Mutating a minibinder against a bacterial STAS domain-containing protein

The target was a bacterial STAS domain-containing protein with this sequence: MRGQIPILRIGPTLLTTVHIDLRDAVADAFQEDVLEAIEKTGSTGLLIDISGLDTVDSYVARIVAETGRMAKLMGTSTVLVGMRPEVSATLIRMGYAMEGVRTALNVDDGLELLGHVVPKRRGT

The starting minibinder had this sequence: SSLLEELDEEDSAAAFRARLLTIALDGGIPSEELDELIDYVDEKAGDRNPRAAEAIEELRRRVAARQ

Structure prediction before any mutation:
């Protein structure tokens, strides 16, 4: 169960891409992996990329929100990225909101929100 | 624009809902559906956050301008 959803480091920020449904033991292991990575790396940011999910139900949304709350207690800011417009509409109809989690269009924008400057070639 | 950017830096439920509406609007959800979604958020918000109320009015103006 541990290590099924990879967590990558980008400077002071952790990136995790959720490409499978978070359920039961996988969800618990994901949260344990994130918290362990924050503790071991001292990362101040967490990006959760859901662009690979066509649908997000209330269970997945709850796991993401809980992970963000746990990270916040450790001093880590969470940004949810890659939300598709139809997923956004679904969450609105569910009446859902995630206190303590910000949103951005993509990883680059999420890094910018966290104060992490992505190196770019000069002149563009 | 700048009001929505200010809300982005908040981690409140109201800011999250305003951001969801913005994603739906920018993603091309039809105007009739957007109006329904805005009404839904407006009703659920409970009227307590003046910055959220301003953001909702701005989003209504943006939807109207698309027509």
């Amino acid at each position: 169960m541990r290590g099924q959803i990879p967590i990558l480091r980008i400077g002071p920020t952790l990136l995790t891409t959720v490409h499978i449904d978070l359920r039961d033991a996988v969800a618990d292991a994901f949260q344990e992996d994130v918290l362990e990575a924050i503790e071991k790396t001292g990362s101040t940011g967490l990006l959760i990329d859901i662009s690979g999910l066509d649908t997000v139900d209330s269970y997945v949304a709850r796991i993401v929100a809980e992970t963000g709350r746990m990270a916040k207690l450790m001093g880590t800011s969470t940004v949810l990225v890659g939300m598709r417009p139809e997923v956004s509409a679904t969450l609105i109809r569910m009446g859902y909101a995630m206190e303590g989690v910000r949103t951005a269009l993509n990883v680059d924008d999420g890094l910018e929100l966290l104060g992490h400057v992505v190196p770019k070639r000069r002149g563009t | 624009s700048s009001l929505l950017e200010e809300l982005d830096e908040e981690d409140s439920a109201a800011a999250f809902r305003a951001r969801l509406l913005t994603i739906a609007l920018d993603g091309g959800i039809p105007s009739e559906e957007l109006d329904e979604l805005i009404d839904y958020v407006d009703e659920k918000a409970g009227d307590r956050n003046p910055r959220a109320a301003e953001a909702i009015e701005e989003l209504r103006r943006r939807v109207a301008a698309r027509q």

All structures and changes in binding described here were predicted by computation, and none was confirmed by measurement.

In the computational screen, S2T was predicted to leave binding about the same. Position 2 lay in the binder's first helix, and neither serine nor threonine kept a steady contact with the target there. The added methyl group apparently had nothing to act on, and the starting sequence remained the working design.

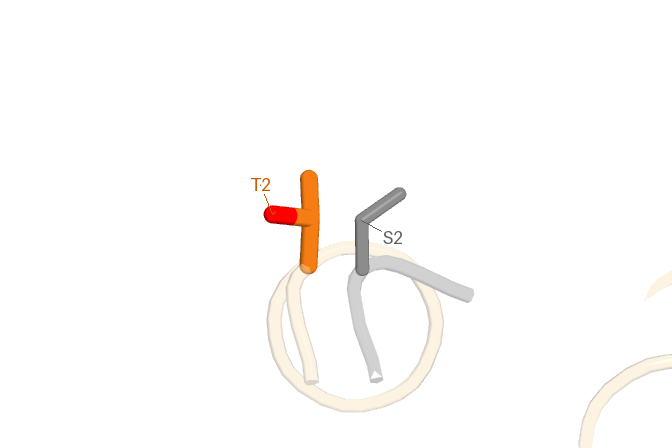
S2T is shown with the old side chain in gray and the new one in orange, while target residues, blue in close-ups, are too distant to be drawn. Only one of the repeated predictions is pictured each time, with dashes for its possible hydrogen bonds; the discussion ignores those that don't recur across predictions.

For F16L, the predicted consequence was much weaker binding. F16, in the binder's second helix, had rested against target residues A97, M98 and T103, whereas the leucine variant could not be placed reliably on the target. Leucine is hydrophobic but smaller and branched, so the site seemed to need the reach or flat shape of the ring. F16 stayed.

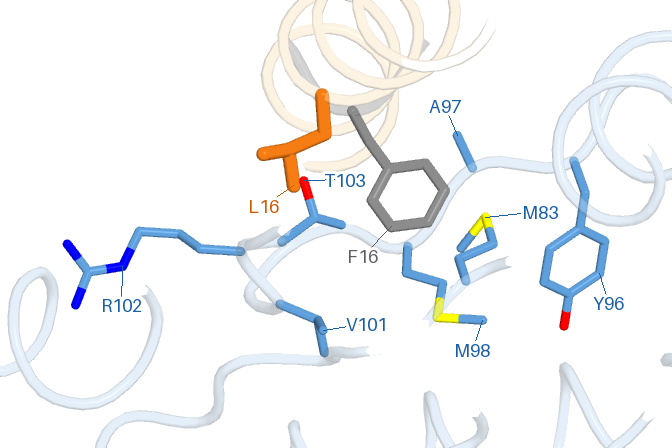
F16L is laid onto the earlier design's pose, among target residues including A97, M98 and T103.

R17I: a far worse binder, by prediction. The arginine, also in helix 2, had hydrogen-bonded to the backbone of target G95 and lain against A97. With isoleucine, no dependable binding arrangement emerged. A short, branched hydrocarbon cannot donate a hydrogen bond to that target loop, which may explain the loss. The mutation was dropped.

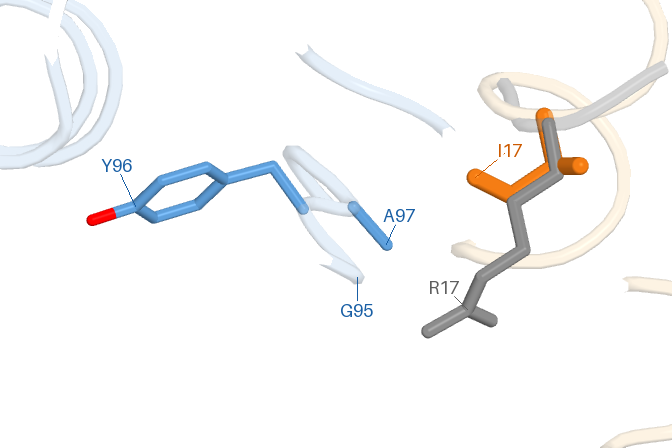
R17I is shown beside target residues G95, Y96 and A97.

The screen predicted that F16M would weaken binding. Methionine still touched target M98 and T103 but lost the ring's contact with A97. Elsewhere, binder D11 lost its packing and backbone hydrogen bond with target G100, and binder R17 lost its bond to the G95 backbone. This suggested that the rigid ring helped seat its neighbors along the target loop in a way a flexible chain could not. The working design kept F16.

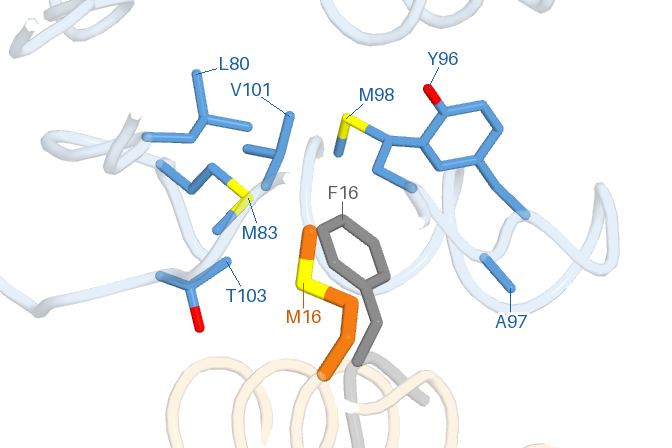
F16M is shown among target residues including A97, M98 and T103.

When L20Y was modelled, binding worsened sharply. L20 in helix 2 had nestled among target M83, S88, L91 and I92, with its backbone hydrogen-bonded to S88. The tyrosine variant gave no trustworthy complex. A larger ring with a polar hydroxyl probably did not fit this mostly hydrophobic hollow, and leucine was retained.

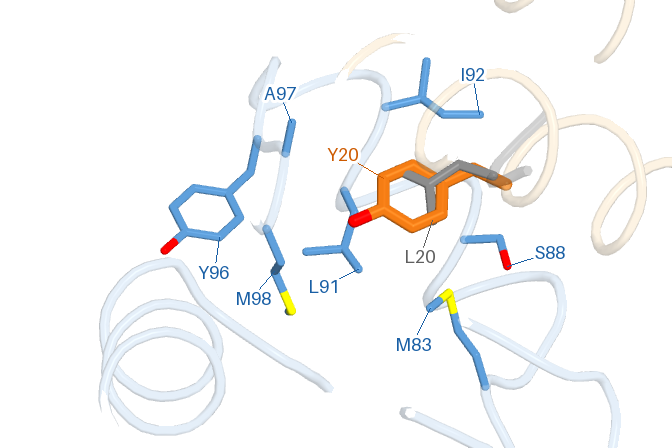
L20Y is shown with target residues including M83, S88, L91 and I92.

F16W: a much poorer predicted binder. Where phenylalanine had fitted against target A97, M98 and T103, tryptophan left the binder's position uncertain. Being aromatic was evidently not enough, and the double ring may have been too bulky for the space. The variant was set aside.

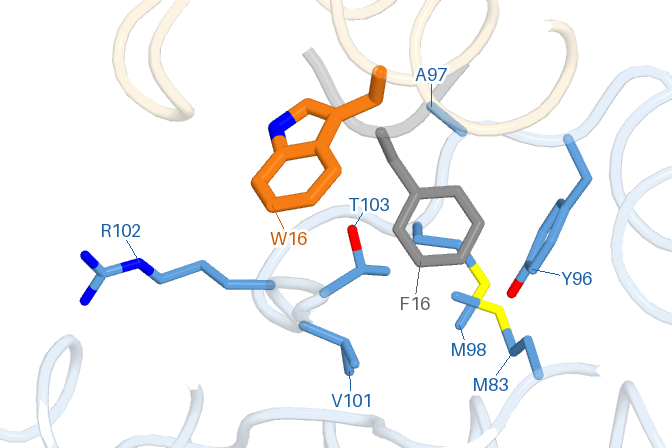
F16W is shown with target residues including A97, M98, V101 and T103.

R17Q was predicted to leave binding essentially unchanged. Glutamine gave up arginine's hydrogen bond to the backbone of target G95 and its contact with A97, but bonded to the backbone of neighboring Y96. Set beside the isoleucine result, this suggested that a polar link to the loop mattered more than positive charge. With no clear gain, the working design kept R17.

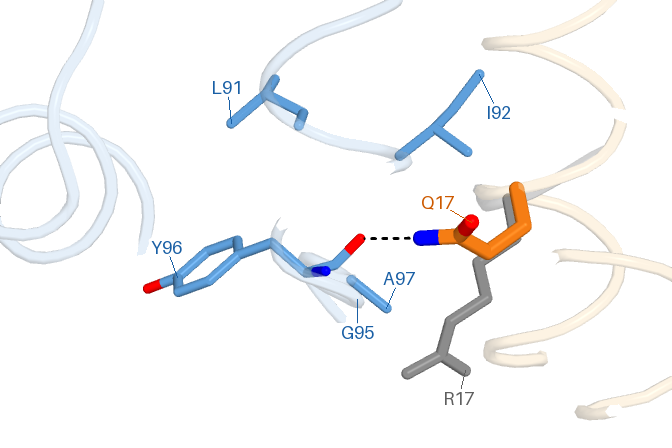
R17Q is shown near target residues including G95, Y96 and A97.

The computed consequence of L21W was a large loss of binding. L21 in helix 2 had leaned on I92 in the target's helix, a simple pairing of two aliphatic side chains. No reliable placement was found for the tryptophan variant. Its bulk may have kept the helices from settling together, although there were no new contacts to confirm this. L21 stayed.

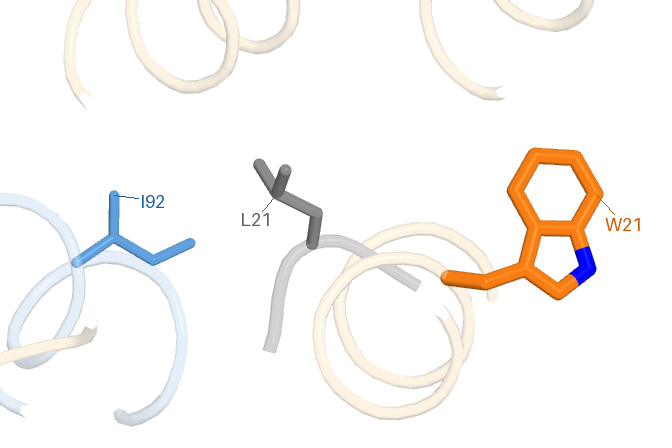
L21W is laid onto the earlier design's pose, next to target I92.

K44Q: a better binder in the predictions. K44, in the binder's third helix, had made no lasting contact with the target, and glutamine only grazed target I92 and G95. The mutation removed a positive charge and supplied a neutral amide, which may have been easier to accommodate near the end of the target's helix. Such faint contacts did not by themselves explain the gain. K44Q was carried forward into the working design.

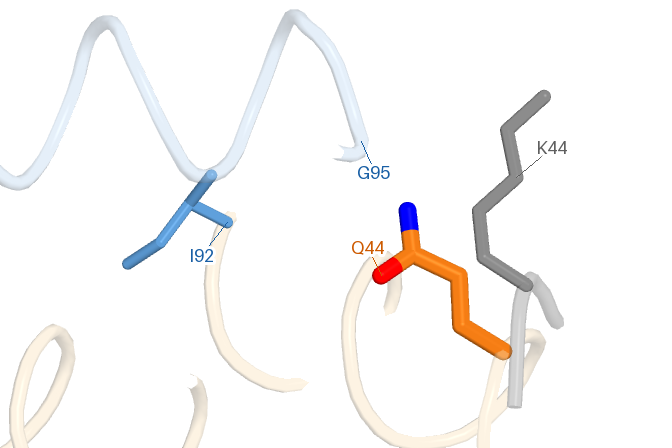
K44Q is shown with target residues I92 and G95.

In the screen, A13L was predicted to weaken binding greatly. A13 in helix 2 had just brushed target A97 and E99, and the leucine variant had no well-defined position on the target. A light contact can look like room for a larger side chain, but here the target loop probably passed too close to admit one. Alanine was kept.

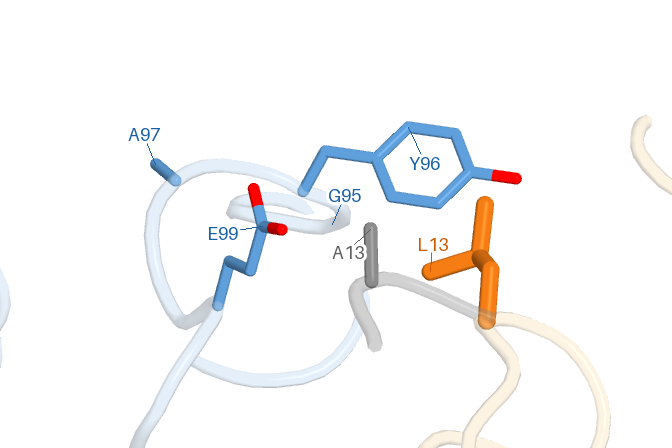
A13L is shown beside target residues G95, Y96, A97 and E99.

With I29W, modelled binding became far worse. I29, in the loop between the binder's second and third helices, had rested on target P85. Tryptophan kept that contact and also reached E86 and A89, so the contacts did not account for the loss. Strain in the binder's loop was one possibility. Touching more of the target did not make a better design, and I29 remained.

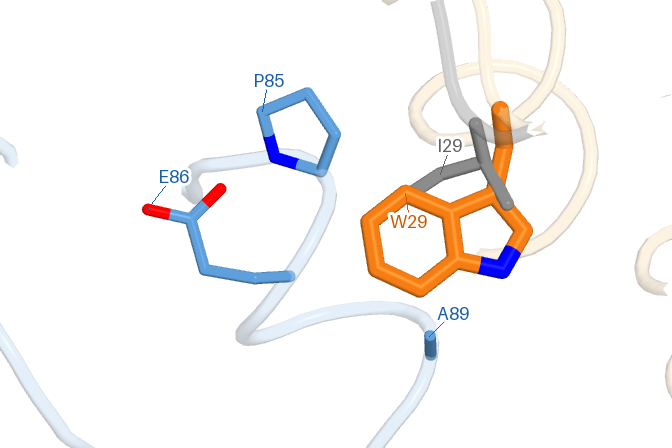
I29W is shown with target residues P85, E86 and A89.

L20P: a far weaker binder, as computed. Leucine had filled the space among target M83, S88, L91 and I92, while the proline variant yielded no convincing complex. Proline has less reach and lacks the backbone NH that a helix uses for hydrogen bonding. It probably both emptied the hollow and distorted helix 2, and it was not adopted.

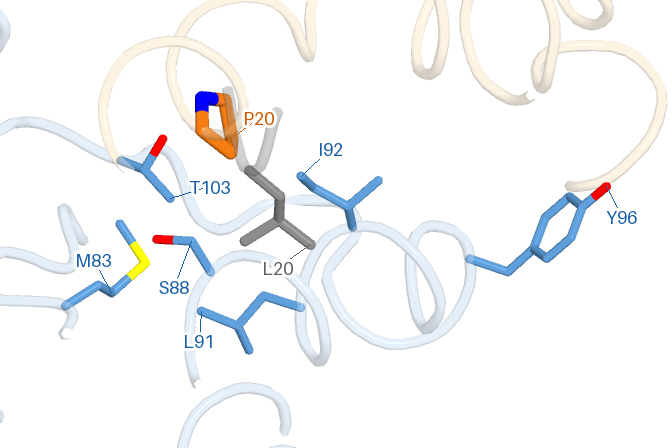
L20P is shown among target residues including M83, S88, L91 and I92.

The screen predicted that R19Q would strengthen binding. R19 in helix 2 had hydrogen-bonded to target T103 in the starting complex, but in the working design it lay against target R102. Glutamine touched T103 and formed a hydrogen bond with it. Nearby, binder F16 gained contacts with target L80 and V101, and binder I23 reached T103. A shorter, neutral side chain may have relieved repulsion between the two arginines and let the helix settle closer to the target's strand. R19Q joined K44Q in the working design.

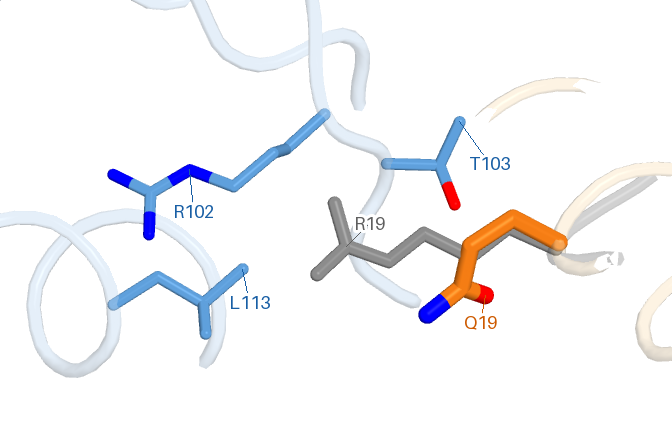
R19Q is shown with target residues R102, T103 and L113.

For D8E, predicted binding held about level. D8 in helix 1 had touched target R102, and glutamate did the same. Both offer a negative charge near that arginine, and the extra methylene seemed to matter little. The working design kept D8.

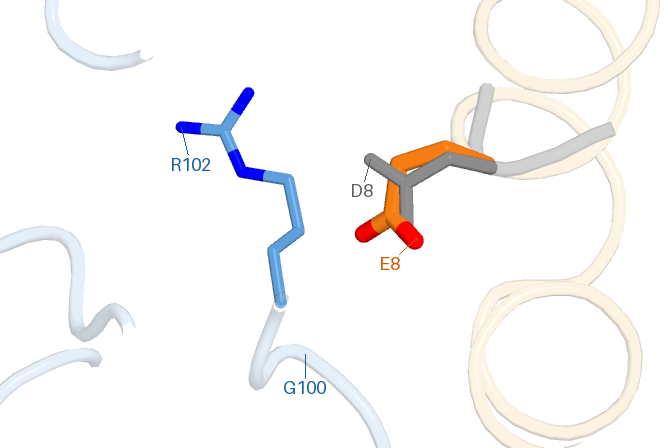
D8E is shown beside target residues G100 and R102.

R17M: a much worse binder, according to the prediction. Methionine spread across target I92, G95, Y96 and A97, but lacked arginine's hydrogen bond to the G95 backbone. In helix 3, binder V41 lost contact with target I92, and Q44 lost the hydrogen bond to the I92 backbone that it made in the working design. As with isoleucine, hydrophobic surface appeared to be no substitute for a polar link to the loop. R17 was retained.

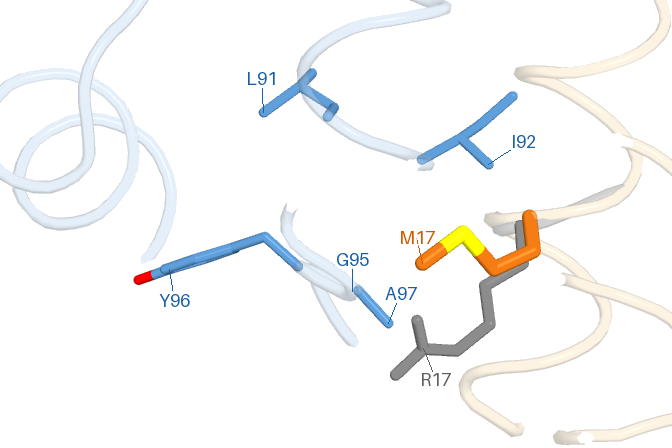
R17M is shown with target residues including I92, G95, Y96 and A97.

F16Y was predicted to weaken binding. In the working design, F16 touched target L80, A97, M98, V101 and T103, and tyrosine lost L80 and V101 from that set. Binder R17 also lost contact with target A97, binder L20 its packing against S88, and binder Q44 its bond to the I92 backbone. The added hydroxyl probably kept the ring from seating fully in a hydrophobic pocket, shifting the neighboring contacts. The mutation was not kept.

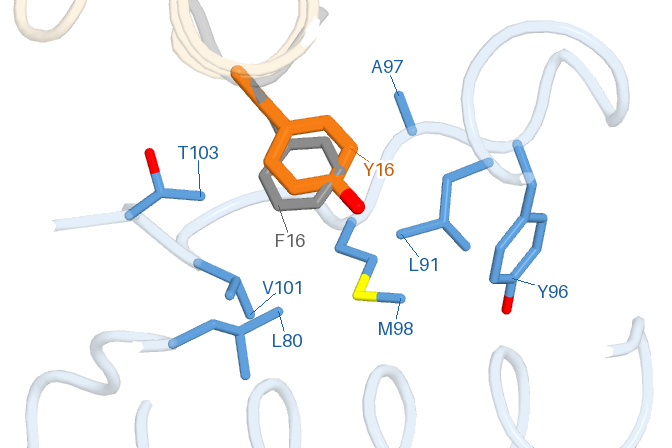
F16Y is shown among target residues including L80, A97, M98, V101 and T103.

The best design overall was R19Q+K44Q, which had a confidently modelled interface and was predicted to bind far better than the starting minibinder.

Its sequence was: SSLLEELDEEDSAAAFRAQLLTIALDGGIPSEELDELIDYVDEQAGDRNPRAAEAIEELRRRVAARQ

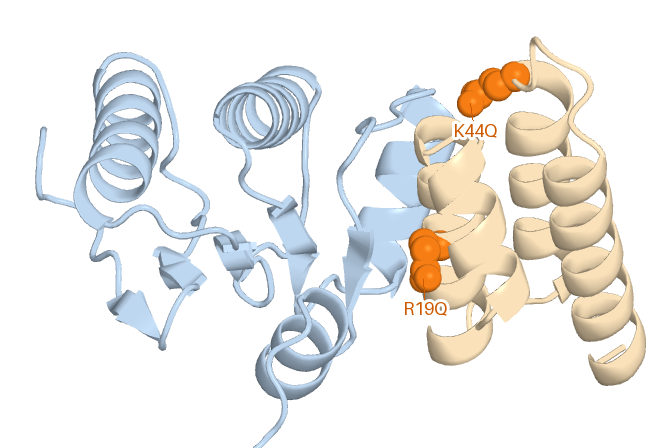
The whole final complex is shown with the target in pale blue, the binder in pale orange and the side chains of R19Q+K44Q as orange spheres.

For this target, the predictions favored an interface built around closely fitted hydrophobic side chains on binder helix 2. Position 16 wanted phenylalanine against target L80, A97, M98, V101 and T103. Methionine and tyrosine were worse there, and leucine and tryptophan far worse. Position 20 favored leucine among target M83, S88, L91 and I92, with binder L21 beside I92 and binder I29 on P85. Helix 3 added L37 and V41 against target I92, Y40 against R93, and a salt bridge from E33 to R93, although these positions were not tested by mutation.

Around that core, the predictions favored side chains able to form hydrogen bonds: arginine or glutamine at binder position 17 for the backbone of target G95 or Y96, glutamine at 19 for T103, and glutamine at 44 near the I92 backbone. Conservative mutations at binder positions 2 and 8 made little difference. The predictions argued against extra bulk at 13, 20, 21 and 29, proline at 20, and a hydrophobic side chain at 17, even where the new residue touched more of the target.